Nanobody design against a bacterial hydrolase

The starting design was a 113-residue nanobody (VHH), modelled against a patch of loops, helices and a strand on a bacterial hydrolase.

Starting design: DVQLQASGGGSVQAGGSLRLSCVASQNISRFYALGWYRQVPGSQRERVALIVNGWIQYAGSVEGRFTISRDNAKNSIYLQMNNLKPEDSAVYYCRAKSKNPYWGQGTQVTVSS

Target, possibly a single domain of the enzyme: MPKPPRRLEKNSIALVVIDIQQLFRPLIHEADLVIANASRLIRFADKLDIPILLTEHYPQKLGPTVTELSDLIPRVEPIEKISFSCAGDHHFMSRLKSTHREQVVLCGIETHVCVYQTARDLLEEGYQVVVAADAVSSRQVSNRNLGLAYMRDIGVQVMTSEMSFFELLRIARTDDFRTVADILKENPRPGRASPSPASRKAGA

Computed backbone of the complex, before any changes:
Amino acid sequence: MPKPPRRLEKNSIALVVIDIQQLFRPLIHEADLVIANASRLIRFADKLDIPILLTEHYPQKLGPTVTELSDLIPRVEPIEKISFSCAGDHHFMSRLKSTHREQVVLCGIETHVCVYQTARDLLEEGYQVVVAADAVSSRQVSNRNLGLAYMRDIGVQVMTSEMSFFELLRIARTDDFRTVADILKENPRPGRASPSPASRKAGA
Amino acid sequence: DVQLQASGGGSVQAGGSLRLSCVASQNISRFYALGWYRQVPGSQRERVALIVNGWIQYAGSVEGRFTISRDNAKNSIYLQMNNLKPEDSAVYYCRAKSKNPYWGQGTQVTVSS
Repeated sequence: MPKPPRRLEKNSIALVVIDIQQLFRPLIHEADLVIANASRLIRFADKLDIPILLTEHYPQKLGPTVTELSDLIPRVEPIEKISFSCAGDHHFMSRLKSTHREQVVLCGIETHVCVYQTARDLLEEGYQVVVAADAVSSRQVSNRNLGLAYMRDIGVQVMTSEMSFFELLRIARTDDFRTVADILKENPRPGRASPSPASRKAGA
Repeated sequence: DVQLQASGGGSVQAGGSLRLSCVASQNISRFYALGWYRQVPGSQRERVALIVNGWIQYAGSVEGRFTISRDNAKNSIYLQMNNLKPEDSAVYYCRAKSKNPYWGQGTQVTVSS
């Protein structure tokens, strides 16, 4: 049997947040749960100084990243793309390579389009790729489920957000563990998140 | 080749108000994203307020106190800043984006306690 993949390490990992934009919100299955778990991933990464890359697909049509996420990282400029794979955008690849990180955790939408194609391309670039299964979704559940299954078949590690947190921490009662302890206590559930009052559409 | 001219900064006591203006050299209707950012020395710029193709967003730290607006006839972008706090002190930059981003030169806002 082949060896298990290398464990996730705080100093080897980057977080990639893919296309969680306003127009998708009412269309995506369990969008509020995706947003809640992406928020946990972002706050975890920020508190532990893990680099965060943020993408937006064609924001002229799809709008900006949802306020719940962009407000957590006001200094991270979104990388705007029209390619489905983030790796198809030169600015994205340049920024990712500049992190000098060899492991990536992906979250975002859609599982079977931008997330899948990004995961596939980053595997080909030699990255160890994890997808946070509770922080990705699609308009149809069947596409999410098949996207996750196919990503697993081609070598993407499929984890929950919590699996990745505990793999990065390894040991309870460390300084890192204490820094993120309140994030670990959260228990996001389907259908609980409300639209942010800070994000309003201007009159047309 | 767009020039943005920011103005309206100054010194004000905590709780006061300022209105920032940014005048563009071209019709601002050509830009899908307009915004205000701020920067404190030693830090990266951060988003304050953003208009993207009809969506308006604010940083949580300014929500309810700041209002971004535009006037296409005057080629201008505004930031109304009410109930100012010392932590709002920064250089404020306007930004307009189509294919490329364009930045104003910045205007200093200083809020004393």

Numbering is sequential along each chain and follows no antibody scheme. In the binder's CDR2, Val52, Asn53, Trp55 and Gln57 lay along the target's stretch from Pro59 to Thr67. Tyr32 of CDR1 and Lys97 of CDR3 met target Glu80, while Arg95 of CDR3 paired with target Glu77. Framework residues Glu46, Arg47 and Gly60 covered the target's Ser70, Asp71, Pro74 and Arg75. All structures were computed, and every binding outcome is a prediction drawn from a modelled interface, not a measurement. Each round mutated the best design so far, called the parent sequence.

Round 1. Y32S shortened a CDR1 residue that had rested against target Gln60 and hydrogen-bonded to Glu80. The variant ranked far worse than the parent sequence and could not be placed reliably on the target. Serine kept a hydroxyl, but probably lacked both the reach and the packing surface of tyrosine.

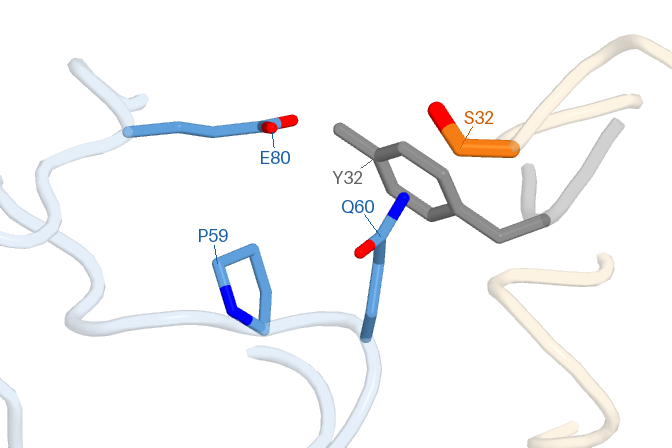
Y32S beside target Pro59, Gln60 and Glu80, with the old side chain in gray, the new one in orange and target residues in blue. Throughout, dashed lines are the polar contacts of just the one model drawn; the discussion ignores those that don't recur across predictions.

Round 2. Y32V put a branched aliphatic side chain in place of the same tyrosine, next to target Gln60 and Glu80. Predicted affinity decreased sharply, and the binding mode became uncertain. Valine has neither a ring nor a hydroxyl, so a small hydrophobic group was apparently not enough.

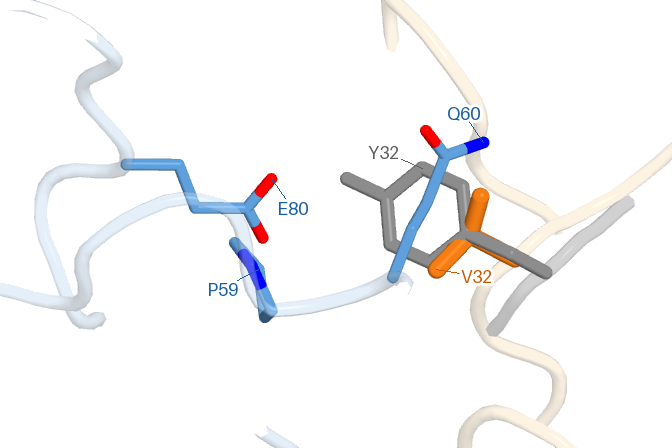
Y32V laid onto the parent's pose, near target Pro59, Gln60 and Glu80.

Round 3. K97R changed the CDR3 lysine that lay against target Glu80 and formed a salt bridge with it. The variant ranked about level with the parent sequence, which kept Lys97. Arginine made the same contacts, suggesting that either long, positive side chain could serve this carboxylate.

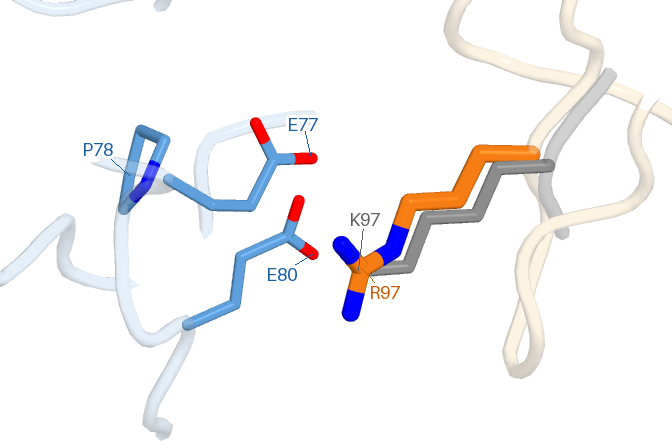
K97R with target Glu77, Pro78 and Glu80.

Round 4. N53D+K97H altered binder Asn53, which touched target Gln60 and hydrogen-bonded to its backbone, along with the lysine paired with Glu80. This was a far poorer predicted binder, with no dependable model of the complex. Aspartate cannot donate a hydrogen bond as an amide can, and histidine is shorter than lysine and mostly neutral. Either mutation, or both, could have been responsible.

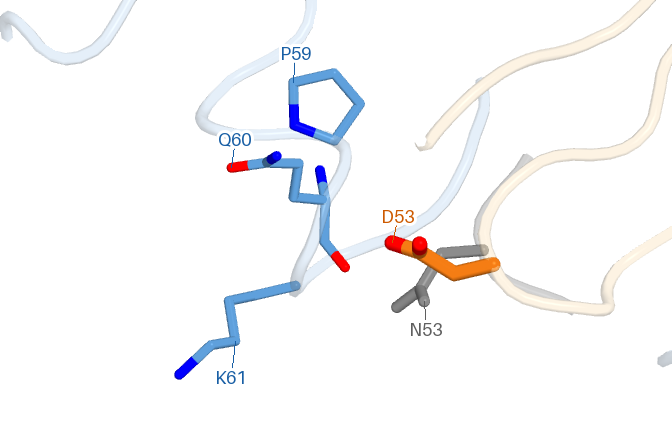
N53D superimposed on the parent's pose, beside target Pro59, Gln60 and Lys61.

Round 5. K97I exchanged the salt-bridge partner of target Glu80 for a branched hydrocarbon. It scored far below the parent sequence, and its position on the target was unresolved. The likely cost was the loss of a positive charge facing an acidic residue.

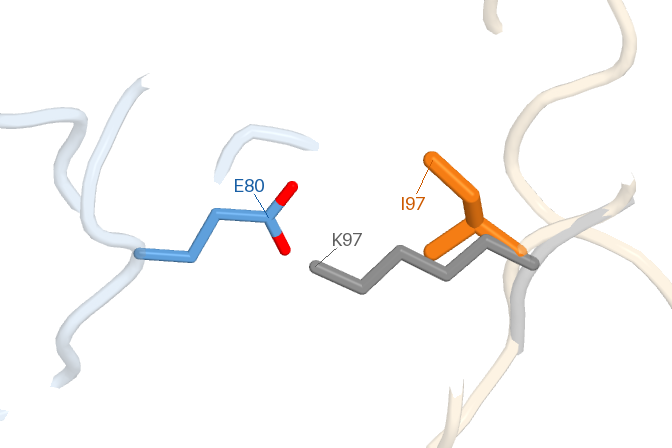
K97I overlaid on the parent's pose, next to target Glu80.

Round 6. Q57V replaced a CDR2 glutamine that leaned on target Pro64 and hydrogen-bonded to Thr67 and the backbone of Thr65. The mutation was computed to be strongly unfavorable, and no trustworthy arrangement emerged. Valine's short, nonpolar side chain cannot make those hydrogen bonds, which probably explained the drop.

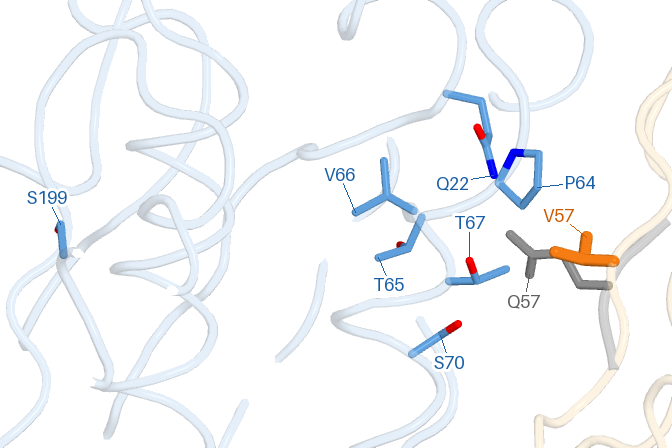
Q57V among target Gln22, Pro64, Thr65 and Thr67.

Round 7. Y58H changed a CDR2 tyrosine that only grazed target Thr67 and Asp71. The variant ranked better and became the parent sequence. His58 had equally marginal contact with the same residues, so the contacts did not explain the gain.

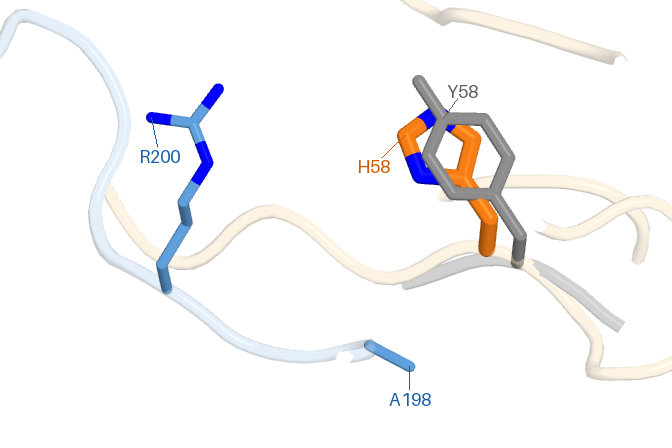
Y58H with target Ala198 and Arg200.

Round 8. Y32W enlarged the ring that sat against target Gln60 and offered its hydroxyl to Glu80. Predicted affinity decreased relative to the new parent sequence. Trp32 lay against target Pro59, Gln60 and Glu80 but made no hydrogen bond. A large aromatic group seemed able to preserve the fit, although broader packing apparently did not repay the lost polar contact.

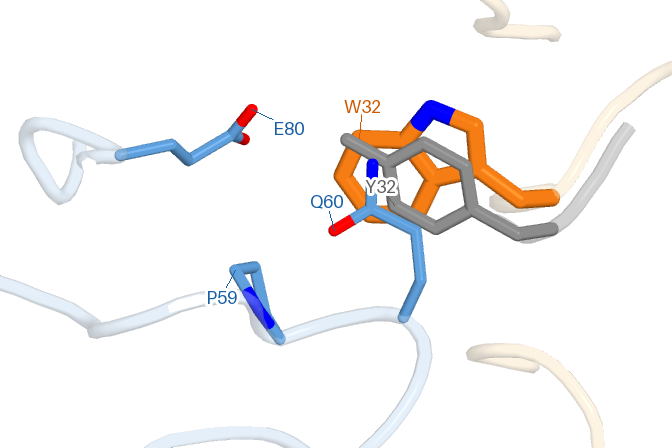
Y32W beside target Pro59, Gln60 and Glu80.

Round 9. Y32H+R95H placed histidines at the tyrosine contacting target Gln60 and Glu80 and at the arginine salt-bridged to Glu77. The pair ranked far worse, and the model gave no clear placement. Histidine may have been too short at position 32 or too weakly charged at position 95, but neither mutation was tried alone.

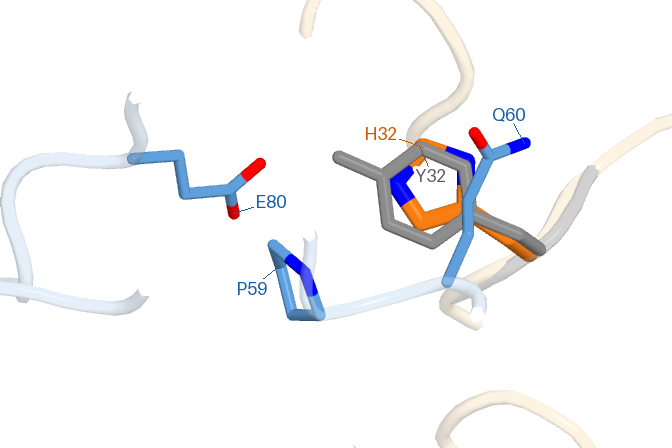
Y32H laid onto the parent's pose, with target Pro59, Gln60 and Glu80.

Round 10. Q57V was tried on the parent sequence carrying His58, where Gln57 touched target Pro64 and hydrogen-bonded to the Thr65 backbone, Thr67 and Ser199. The variant scored far below that parent. Val57 merely brushed target Pro64 and Thr67, while binder Trp55 gained a contact with Leu62. As in round 6, the result pointed to the value of the glutamine's reach and hydrogen bonds.

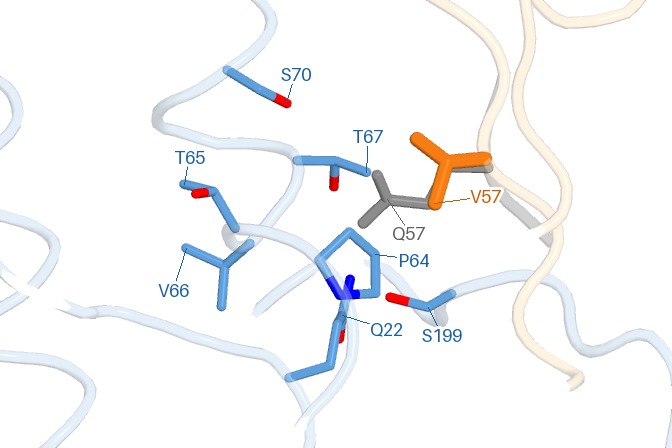
Q57V near target Pro64, Thr65, Thr67 and Ser199.

Round 11. K97L substituted leucine for the lysine that formed an ion pair with target Glu80. Predicted affinity decreased greatly, leaving no reliable binding geometry. Leucine and isoleucine had now fared alike while arginine was tolerated, which implicated charge and length more than the pattern of branching.

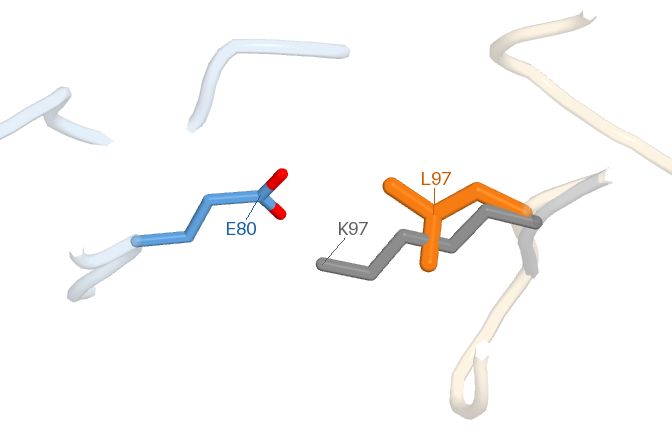
K97L superimposed on the parent's pose, beside target Glu80.

Round 12. W55Q removed a CDR2 indole that spread across target Gln22, Leu23, Gly63 and Pro64. The result was a poorer predicted binder. Of those contacts, Gln55 retained only Leu23, although binder Gln57 gained a hydrogen bond to Gln22. The broad, flat ring probably covered the target's glycine-proline loop better than a narrow, flexible side chain could.

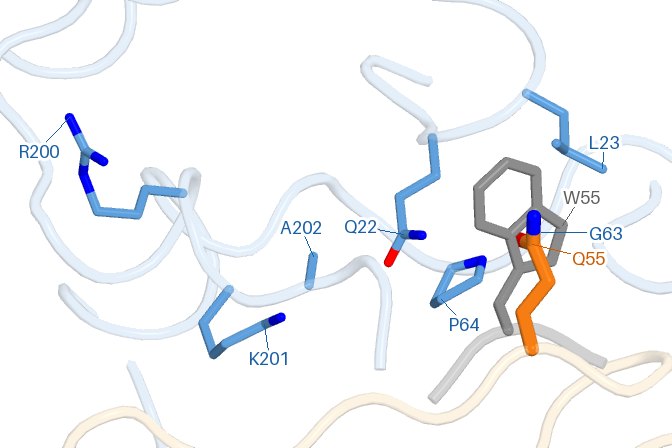
W55Q with target Gln22, Leu23, Gly63 and Pro64.

Round 13. A59H enlarged a CDR2 alanine that scarcely reached target Asp71. The mutation was computed to be favorable and joined Y58H in the parent sequence. His59 hydrogen-bonded to the backbone of Asp71 and nestled against both that residue and target Pro74. Its ring likely filled space that alanine had left open while also satisfying a backbone polar group.

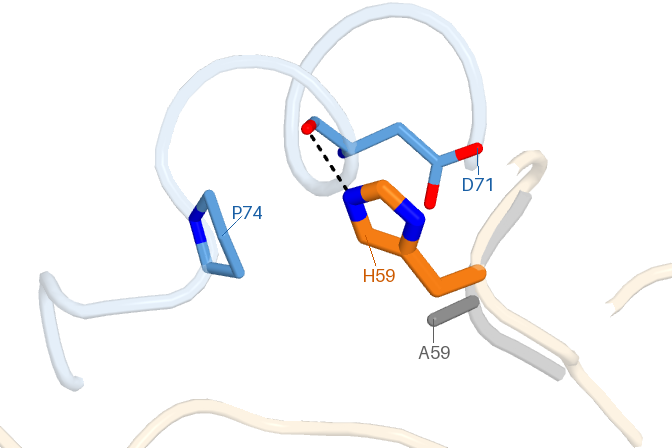
A59H beside target Asp71 and Pro74.

Round 14. I56E introduced a charge at a CDR2 isoleucine that touched target Ala202 and shared a main-chain hydrogen bond with Arg200, near the end of the target chain. It ranked far worse than the parent sequence. Glu56 lay against target Lys201 instead, the main-chain bond was gone, and binder His59 lost its packing with Asp71. Despite the basic residues nearby, a branched hydrophobic side chain may have held the backbone in a more suitable shape.

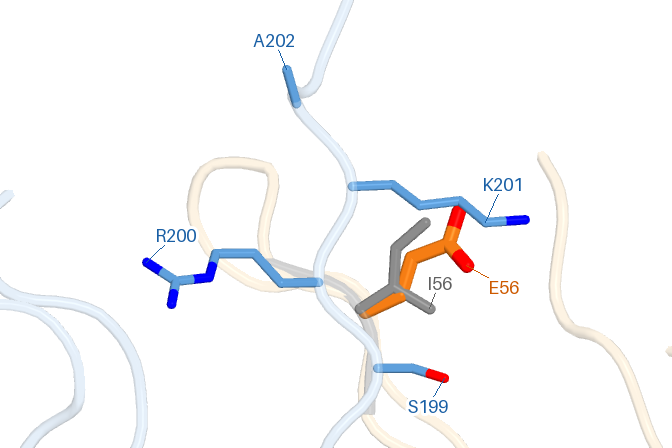
I56E with target Ser199, Arg200, Lys201 and Ala202.

Round 15. R30S+V52L changed a CDR1 arginine with no persistent target contact and a CDR2 valine that rested on target Gly63 and Pro64. Predicted affinity increased, and both mutations were kept. Ser30 likewise made no lasting contact, Leu52 met target Pro59 and Pro64, and binder Leu50 now also reached Pro64. Binder Glu46 lost its salt bridge to Arg75, and binder Arg47 its hydrogen bond to the Ser70 backbone. Fuller hydrophobic packing around the prolines was a plausible cause of the gain, but the two mutations were not separated.

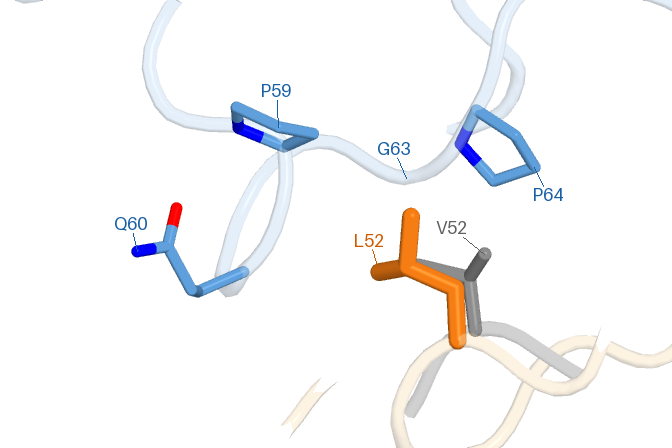
V52L near target Pro59, Gln60, Gly63 and Pro64.

The best design overall carried R30S+V52L+Y58H+A59H. It ranked far better than the starting design, and its interface was modelled with confidence.

Final design: DVQLQASGGGSVQAGGSLRLSCVASQNISSFYALGWYRQVPGSQRERVALILNGWIQHHGSVEGRFTISRDNAKNSIYLQMNNLKPEDSAVYYCRAKSKNPYWGQGTQVTVSS

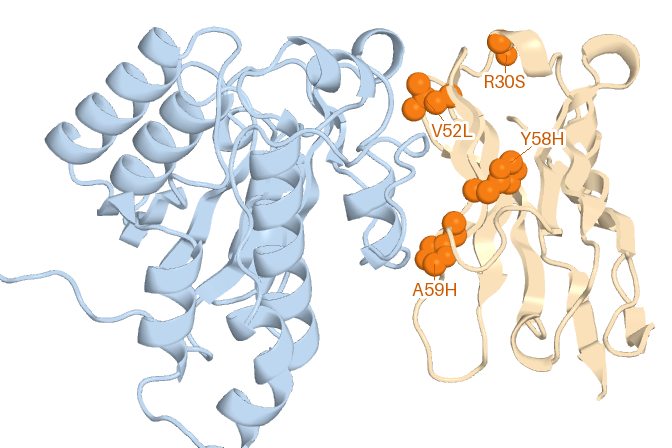
The final complex, with the target in pale blue, the binder in pale orange and side chains that differ from the start as orange spheres.

For this target, the predictions favored nonpolar cover around Pro59, Gly63 and Pro64, supplied by the broad ring of binder Trp55 and by Leu50 and Leu52, though Leu52 was only tested together with Ser30. They also favored polar side chains long enough to reach their partners: Tyr32 for target Glu80, Gln57 for the Thr65 backbone and His59 for the Asp71 backbone. Binder position 97 suited a long, positive side chain near Glu80, even though the final model showed only packing there. Isoleucine was preferred to glutamate at position 56, and histidine to tyrosine at 58, the latter for no evident reason.

Binder Asn53 and Arg95 kept their bonds to the target's Gln60 backbone and Glu77, but their individual importance was not isolated. Framework contacts with target Asp71, Pro74, Arg75 and Glu77 went untested. The predictions argued against replacing Tyr32 with either a small residue or tryptophan, putting aliphatic residues at 97, shortening Gln57 to valine, or trading the ring of Trp55 for glutamine.